# Fitting a nanobody to a translation initiation factor

This site on a translation initiation factor from an Acidobacteriota bacterium poses a problem of mixed chemistry. Nonpolar side chains lie among charged and polar ones, across both helices and loops, so a binder must cover the greasy patches without burying a charge that has no partner.

Target sequence: MADTKLVWTSDPEAAKQLRNEGKLETPKDVEPSKQTVRVALDRKRRAGKTVTVAAGFQHTPSTLEQVAKTLKKKCGSGGTAKDGEIEIQGDHAEKVAAELAKLGYRVKR

Starting nanobody, 123 residues: QVQLVESGGGLVQAGGSLRLSCAASESTLDDYTVGWFRQAPGPEREFVATILWVLGLTYYRNSVKGRFTISRDNAKNTVYLQMNNMKPEDTAVYYCAASERGGGRSEGEYAYWGQGTQVTVSS

Folding the sequences together gives this model.
């Protein structure tokens, strides 16, 4: 019998289904100092609205949500975390990059 | 300014358990990384475990994984190192350390240090 191939996803509903089928490779938390995140502005999601996007996180969904909570608090803005990315409403790229660097991430703009 | 005080060191038989505590005074550790390091005769001070306080994210030296657990108690502003299944090679002075930035596995990344507490594991 062929070995079951494990896969990775950051989608919670897909992850639940794959876990039930025994096919999920759960993302693991990598130390901040051993991962690089990219911070950029994005205006394509809404007509003229700017969001700050931090991408490339290597974390479990739970850890990613905690990073997002920290960034939302420091920026005073709303935001979401999904698929190894964090979005913060508004133009906060400088502050997001600074706070992530303070947490120990390697940050690229 | 952060002042750190370790406690819980002592003598334990091989296979036994010990729990170290690191309490911070006059400051919250909310924005700190807290780590445990140890120094035995001969080798330099080596990394044991770290917790990034705000994220609860933990990392361990490979030789202690599965035996040691770092944790925090926000209400007491305290970090713990639970050491189970201890071995004679765990004998060392254990130091608690804190960094205002994301400290990793290198002692040079930590600005604040406790006085150290002796842990001795007898065979």
């Amino acid at each position: 019998m062929a070995d079951t191939k494990l896969v990775w996803t950051s989608d919670p509903e897909a992850a639940k289904q794959l876990r039930n089928e025994g096919k999920l490779e759960t993302p693991k938390d990598v130390e901040p100092s051993k991962q690089t995140v990219r911070v950029a502005l994005d205006r394509k999601r809404r007509a003229g609205k700017t969001v700050t996007v931090a991408a490339g996180f290597q974390h479990t969904p739970s850890t990613l949500e905690q990073v997002a909570k920290t960034l939302k608090k420091k920026c005073g803005s709303g935001g979401t975390a999904k698929d190894g990315e964090i979005e913060i409403q508004g133009d906060h790229a400088e502050k997001v990059a600074a706070e992530l660097a303070k947490l120990g991430y390697r940050v690229k703009r | 300014q952060v002042q750190l005080v370790e406690s819980g060191g002592g003598l334990v038989q091989a296979g036994g358990s010990l729990r170290l505590s690191c309490a911070a005074s006059e400051s919250t550790l909310d924005d700190y990384t807290v780590g445990w390091f140890r120094q035995a005769p001969g080798p330099e001070r080596e990394f044991v475990a770290t917790i990034l306080w705000v994220l609860g994210l933990t990392y361990y030296r490979n030789s202690v994984k599965g035996r040691f657990t770092i944790s925090r108690d926000n209400a007491k502003n305290t970090v713990y190192l639970q050491m189970n299944n201890m071995k004679p090679e765990d004998t060392a002075v254990y130091y608690c350390a804190a960094s205002e930035r994301g400290g990793g596995r290198s002692e040079g990344e930590y600005a604040y240090w406790g006085q150290g507490t002796q842990v001795t594991v007898s065979s």

Numbering is sequential along each chain and follows no antibody scheme. Each reported effect rests on a computed assessment of a predicted interface, so neither structures nor outcomes are measured.

In the starting model, the binder's CDR2 loop lays Leu52, Leu55, Leu57 and Tyr59 against the target, while CDR1 and CDR3 supply salt bridges and a backbone hydrogen bond. Each variant is built on, and compared with, the best design so far.

## The target's acidic loop and the backbone at Lys102

The variant V54I, Y59N, G102A gives a predicted loss. In the starting design, the binder's Tyr59 rests on target Val30, Glu31 and Pro32, its Gly102 forms a backbone hydrogen bond with target Lys102, and its Val54 only grazes the surface. The variant cannot be placed reliably on the target, so its contacts are unknown and the mutations cannot be judged separately.

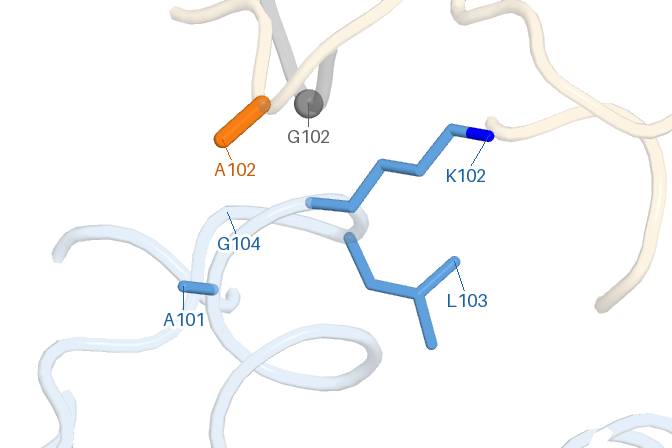
G102A near target Lys102 and Leu103, overlaid on the earlier pose, with the old side chain gray, the new one orange and target residues blue. Only one of the repeated predictions is pictured each time, with dashes for its possible hydrogen bonds; the text follows the consensus of the predictions, so the two can differ.

Y59V, R101S and R105H together rank worse. The binder's Arg105 forms a salt bridge with target Glu31, despite the like charge of target Lys34 nearby, while its Arg101 just brushes Lys102. Histidine is shorter than arginine and mostly uncharged, and valine lacks tyrosine's ring, so the hold on this loop may suffer twice. The new pose is too uncertain to check.

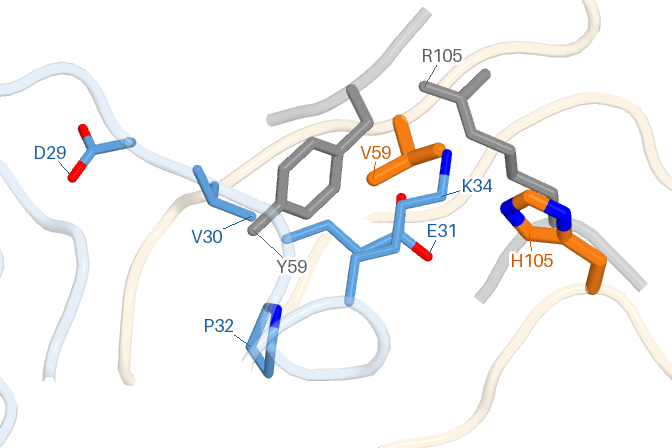
Y59V and R105H beside target Val30, Glu31, Pro32 and Lys34.

Combining L52P with L57P brings a large predicted loss. The binder's Leu52 normally meets target Leu103, and its Leu57 lies against target Asp29, Pro32 and Thr63. Proline shortens their nonpolar reach and constrains the backbone, which could distort CDR2. No dependable pose emerges.

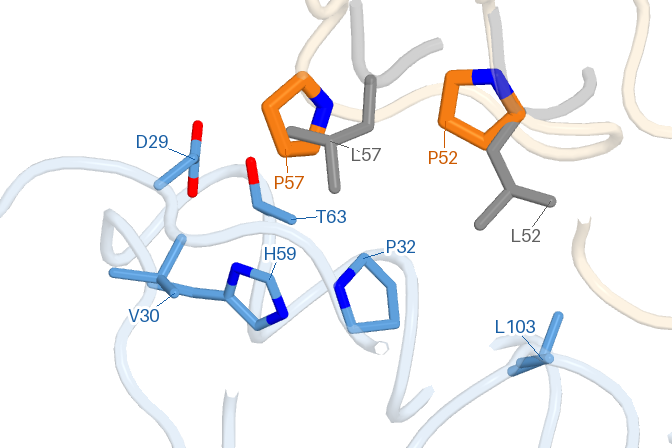
L52P and L57P overlaid on the earlier pose, near target Asp29, Pro32, Thr63 and Leu103.

Predicted binding is weaker with L55I, Y59V and R105K, and the placement is again uncertain. The binder's Leu55, which sits against target Gln66 and Val67, is replaced by an isomer, and lysine keeps the charge at 105. These mild changes come with the loss of the ring at 59, a plausible but unproven cause.

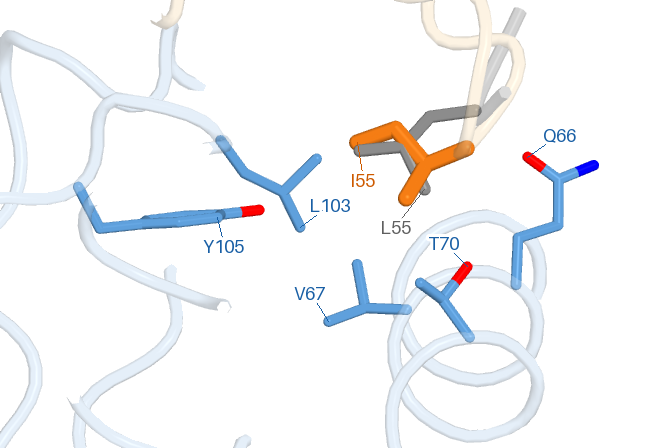
L55I near target Gln66, Val67 and Thr70.

L57V, G102D and R105H are predicted to be strongly deleterious as a set. Valine shortens the binder's reach toward target Pro32 and Thr63, and histidine probably gives up the Glu31 salt bridge. Aspartate might seem a good partner for target Lys102, but the existing bond there uses the backbone, where a side chain could intrude. No reliable pose is available to test this.

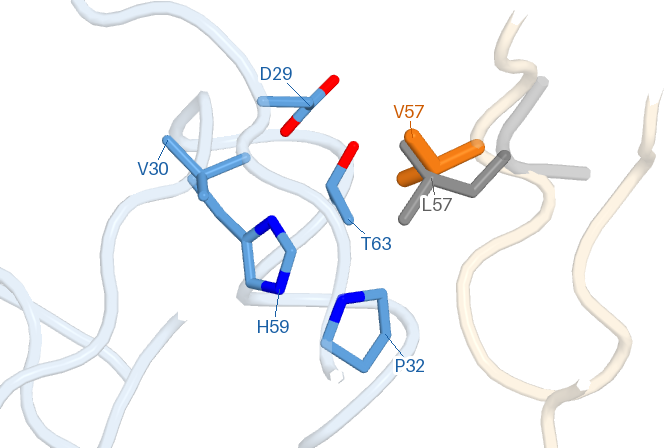
L57V overlaid on the earlier pose, near target Asp29, Pro32 and Thr63.

The pair D31A and G102K is expected to hurt. Alanine cannot keep the salt bridge from the binder's Asp31 to target Lys74, and the new lysine puts a positive charge near target Lys102. Either could explain the loss, though the variant's position is unresolved.

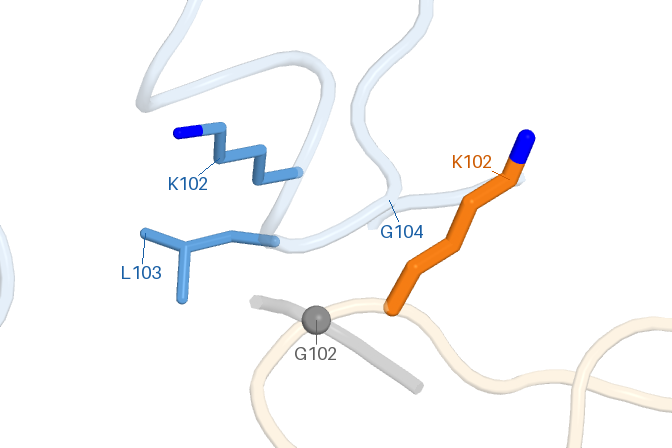
G102K beside target Lys102, Leu103 and Gly104.

## CDR2 and the target's nonpolar patch

With L55V, L57F and G102S, the design ranks worse and has no well-defined pose. The binder's side chain shrinks against target Gln66 and Val67, grows against Pro32 and Thr63, and appears for want of glycine beside Lys102. Both CDR2 replacements are hydrophobic, so keeping that character does not by itself protect a design.

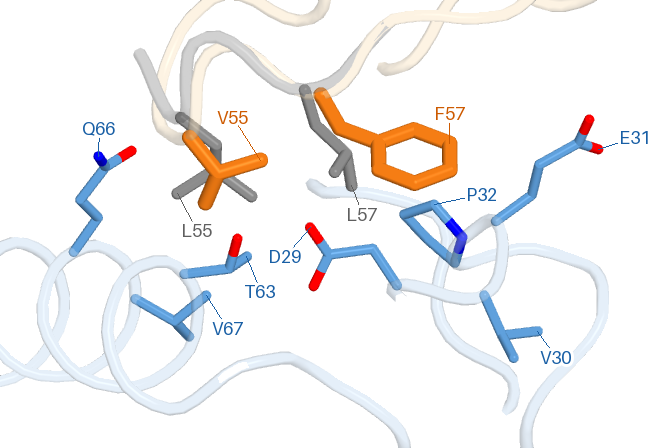
L55V and L57F near target Pro32, Thr63, Gln66 and Val67.

A predicted loss also follows L55V, Y59D and R101I. Valine shortens the side chain facing target Val67, and isoleucine replaces an arginine that hardly reaches the target. Aspartate swaps the binder's ring for a negative charge near target Asp29 and Glu31. Repulsion is a reasonable guess, but there is no trustworthy pose to support it.

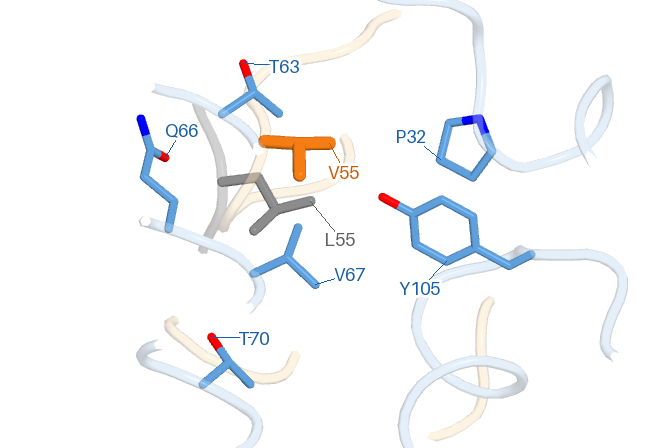
L55V near target Gln66, Val67 and Thr70.

The variant L52A, R101Y ranks far worse and cannot be positioned reliably. Alanine removes most of the binder side chain that meets target Leu103, perhaps leaving a gap. Tyrosine replaces only a glancing contact with target Lys102, although its bulk could also matter.

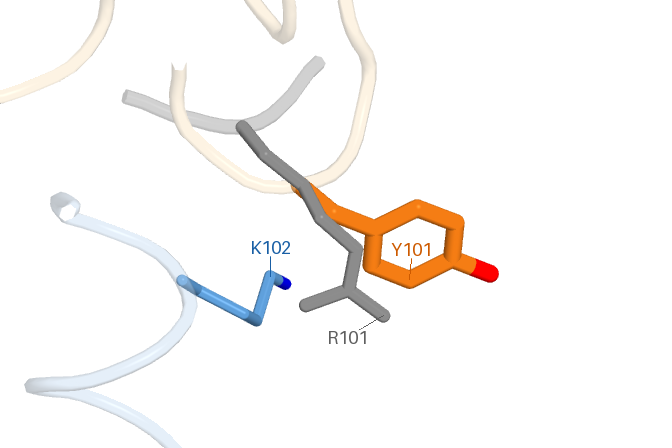
R101Y beside target Lys102.

Predicted binding is much weaker for L52Q, L57H and Y59S. The original binder residues cover target Leu103, Pro32 and Val30, and all the replacements are more polar. Burying polar groups without partners is costly, which may be why no convincing complex appears.

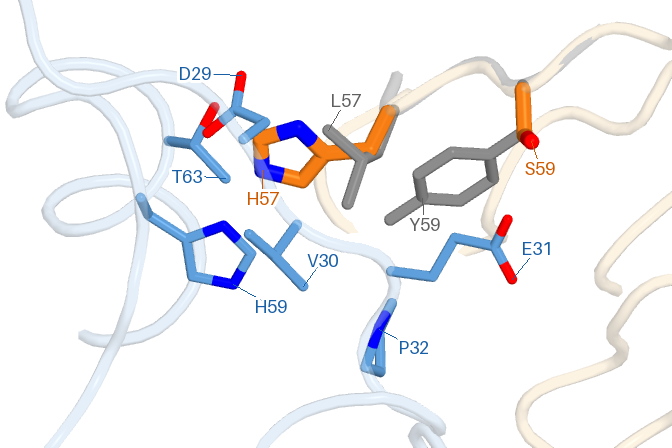
L57H and Y59S overlaid on the earlier pose, near target Asp29, Val30, Glu31, Pro32 and Thr63.

L52A, L55V and E100I together produce a large predicted loss, with the pose undetermined. The binder's Glu100 has no consistent target contact, whereas the other mutations trim the side chains facing target Leu103 and Val67. Both variants containing L52A fare very poorly, suggesting that a methyl group is too little here.

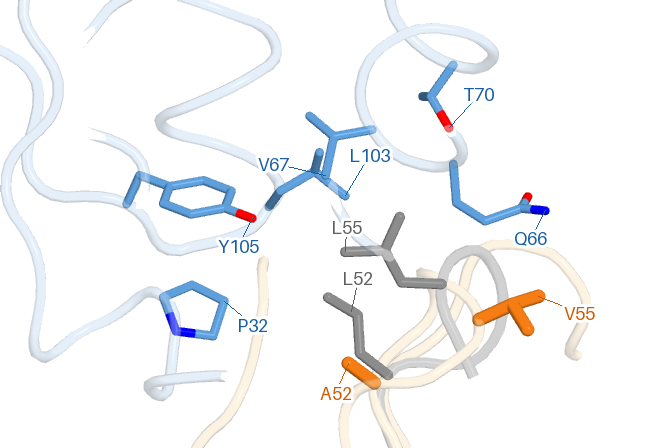
L52A and L55V overlaid on the earlier pose, near target Gln66, Val67 and Leu103.

L52F alone is predicted to be deleterious. Here the effect belongs to one mutation. The binder's leucine fits against target Leu103, and a rigid aromatic ring may be too bulky for that space, although the variant's own contacts are unresolved. The starting nanobody remains the best design so far.

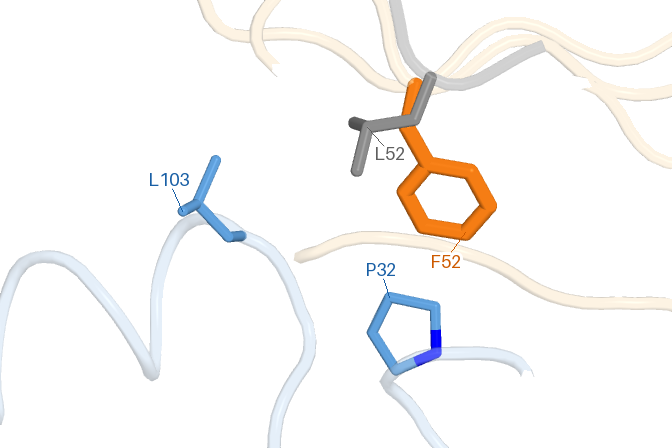
L52F near target Pro32 and Leu103.

The pair L52I and W53F gives a predicted gain, and both mutations are carried forward. The binder's Ile52 contacts target Pro32 in place of Leu103, which its Leu55 now reaches. Neither ring at 53 touches the target consistently. Branching closer to the backbone at 52 may let CDR2 settle better, but an indirect effect of Phe53 is also possible.

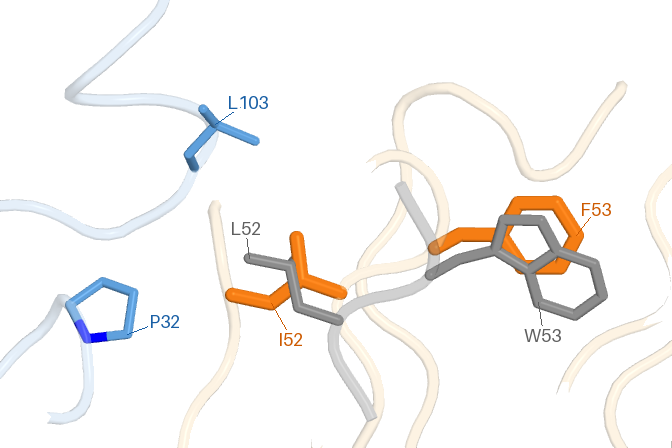
L52I and W53F near target Pro32 and Leu103.

V54A, L55I and E109D are expected to help, and all join the best design so far. The binder's Val54 has been leaning on target Thr70, whereas Ala54 hydrogen-bonds to it through the backbone, perhaps because the smaller residue can approach more closely. Ile55 keeps target Gln66 and Val67 but releases Leu103, and position 109 stays out of steady contact. L55I appeared earlier in a losing variant, showing how little a combined result says about one member.

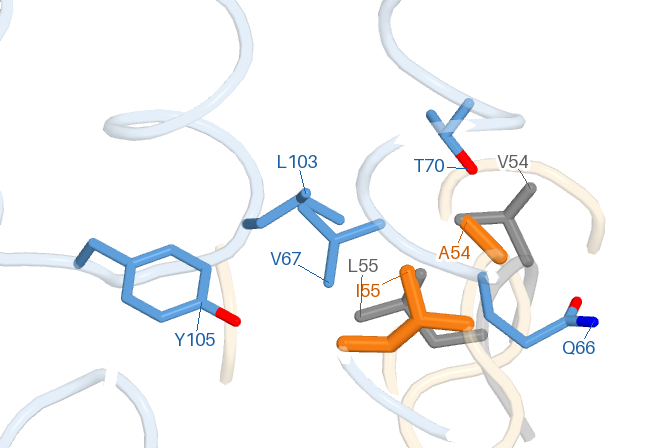
V54A and L55I near target Gln66, Val67, Thr70 and Leu103.

I52V by itself ranks better and is retained. The binder's Val52 returns from target Pro32 to Leu103, and its Arg105 gains close contact with target Glu31. Together with the results for alanine and phenylalanine, this suggests a snug space suited to a compact, branched hydrocarbon.

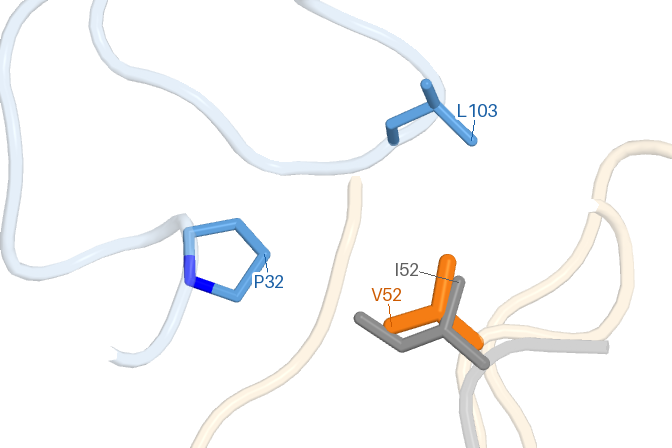
I52V near target Pro32 and Leu103.

## The target's helical face and neighbouring loop

The variant T33I, I55V, Y59F ranks worse, so it is set aside. Yet it adds nonpolar contact: the binder's Ile33 and Val55 both engage target Leu103, Phe59 spreads from Glu31 across Asp29 to Pro32, and Leu57 reaches Thr63. However, the backbone hydrogen bond between binder Gly102 and target Lys102 disappears. Crowding around Leu103 may displace CDR3, costing more than the added contact provides.

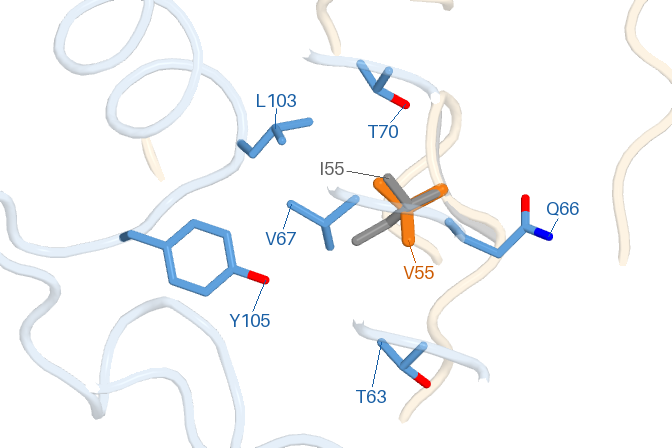
I55V near target Gln66, Val67 and Leu103.

Y59F, E100D and E107A are predicted to be beneficial and are kept. The binder's Phe59 covers target Asp29, Val30 and Glu31, where tyrosine had been meeting only Glu31, and Leu57 gains Thr63. Position 100 still only skims target Lys102, and 107 has no stable contact. Losing the hydroxyl may let the ring sit closer, this time with the Gly102 bond intact, but the two CDR3 mutations could share the credit.

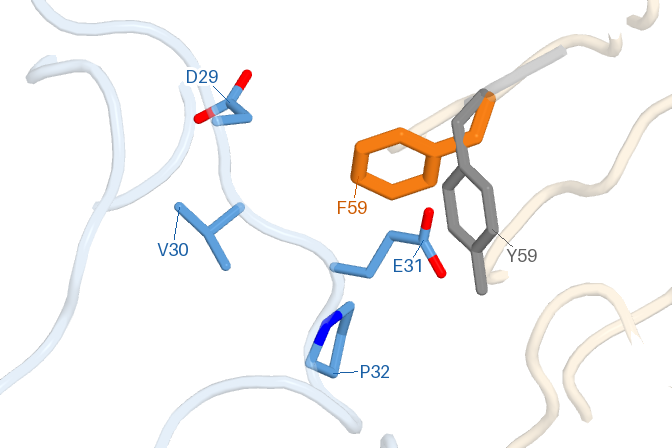
Y59F beside target Asp29, Val30, Glu31 and Pro32.

With I55Q and G102N, predicted binding is far weaker, and both are discarded. One amide replaces the binder's hydrocarbon against target Gln66 and Val67, and another adds bulk at the backbone bond to Lys102. Either could disrupt the fit, and no credible pose remains to distinguish them.

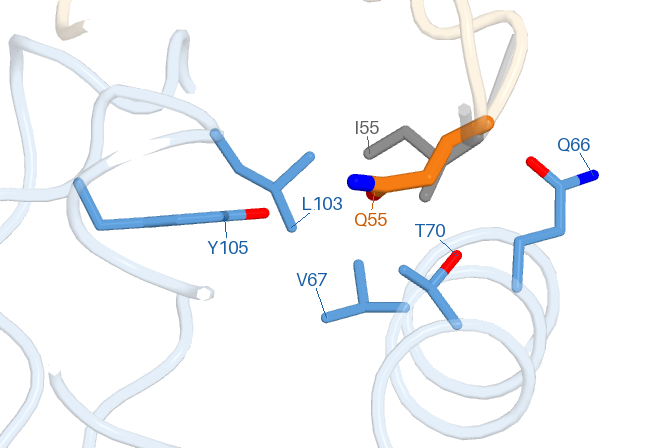
I55Q near target Gln66, Val67 and Thr70.

## The whole interface

The best design overall carries L52V, W53F, V54A, L55I, Y59F, E100D, E107A and E109D relative to the start. It ranks far better than the starting nanobody, and its interface is predicted with confidence.

Final sequence: QVQLVESGGGLVQAGGSLRLSCAASESTLDDYTVGWFRQAPGPEREFVATIVFAIGLTFYRNSVKGRFTISRDNAKNTVYLQMNNMKPEDTAVYYCAASDRGGGRSAGDYAYWGQGTQVTVSS

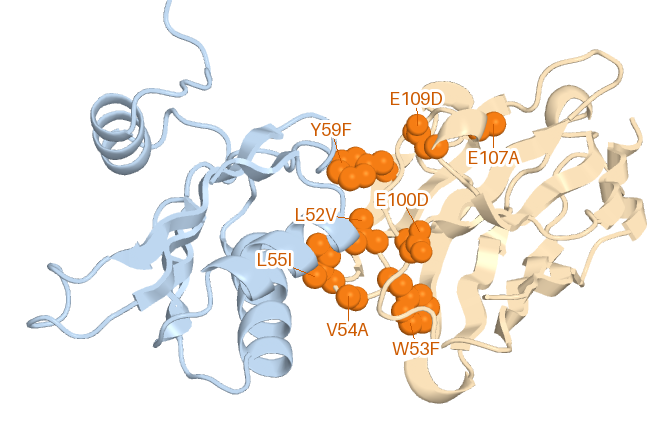
The final complex, with the target pale blue, the binder pale orange and side chains that differ from the start shown as orange spheres.

The predictions favor a closely fitted hydrophobic CDR2. The binder's position 52 suits a compact, branched residue against target Leu103, with valine preferred and the clearest evidence from single mutations. Isoleucine at 55 covers target Gln66 and Val67, leucine at 57 spans Asp29, Pro32 and Thr63, and an aromatic ring at 59 lies along Asp29 to Glu31. A small residue at 54 may help the backbone approach target Thr70.

Around this core, the predictions favor keeping the binder's Asp31 paired with target Lys74, Arg105 paired with target Glu31, and Gly102 bonded to the backbone of target Lys102. Both salt bridges persist despite nearby like charges, target Glu99 and Lys34 respectively. Every variant that replaces one of these binder residues ranks worse, though always with other mutations present.

The changes to avoid, on these predictions, are proline or polar residues at the hydrophobic CDR2 contacts, alanine or phenylalanine at 52, loss of the ring at 59, and extra nonpolar contact that comes at the expense of the CDR3 backbone bond.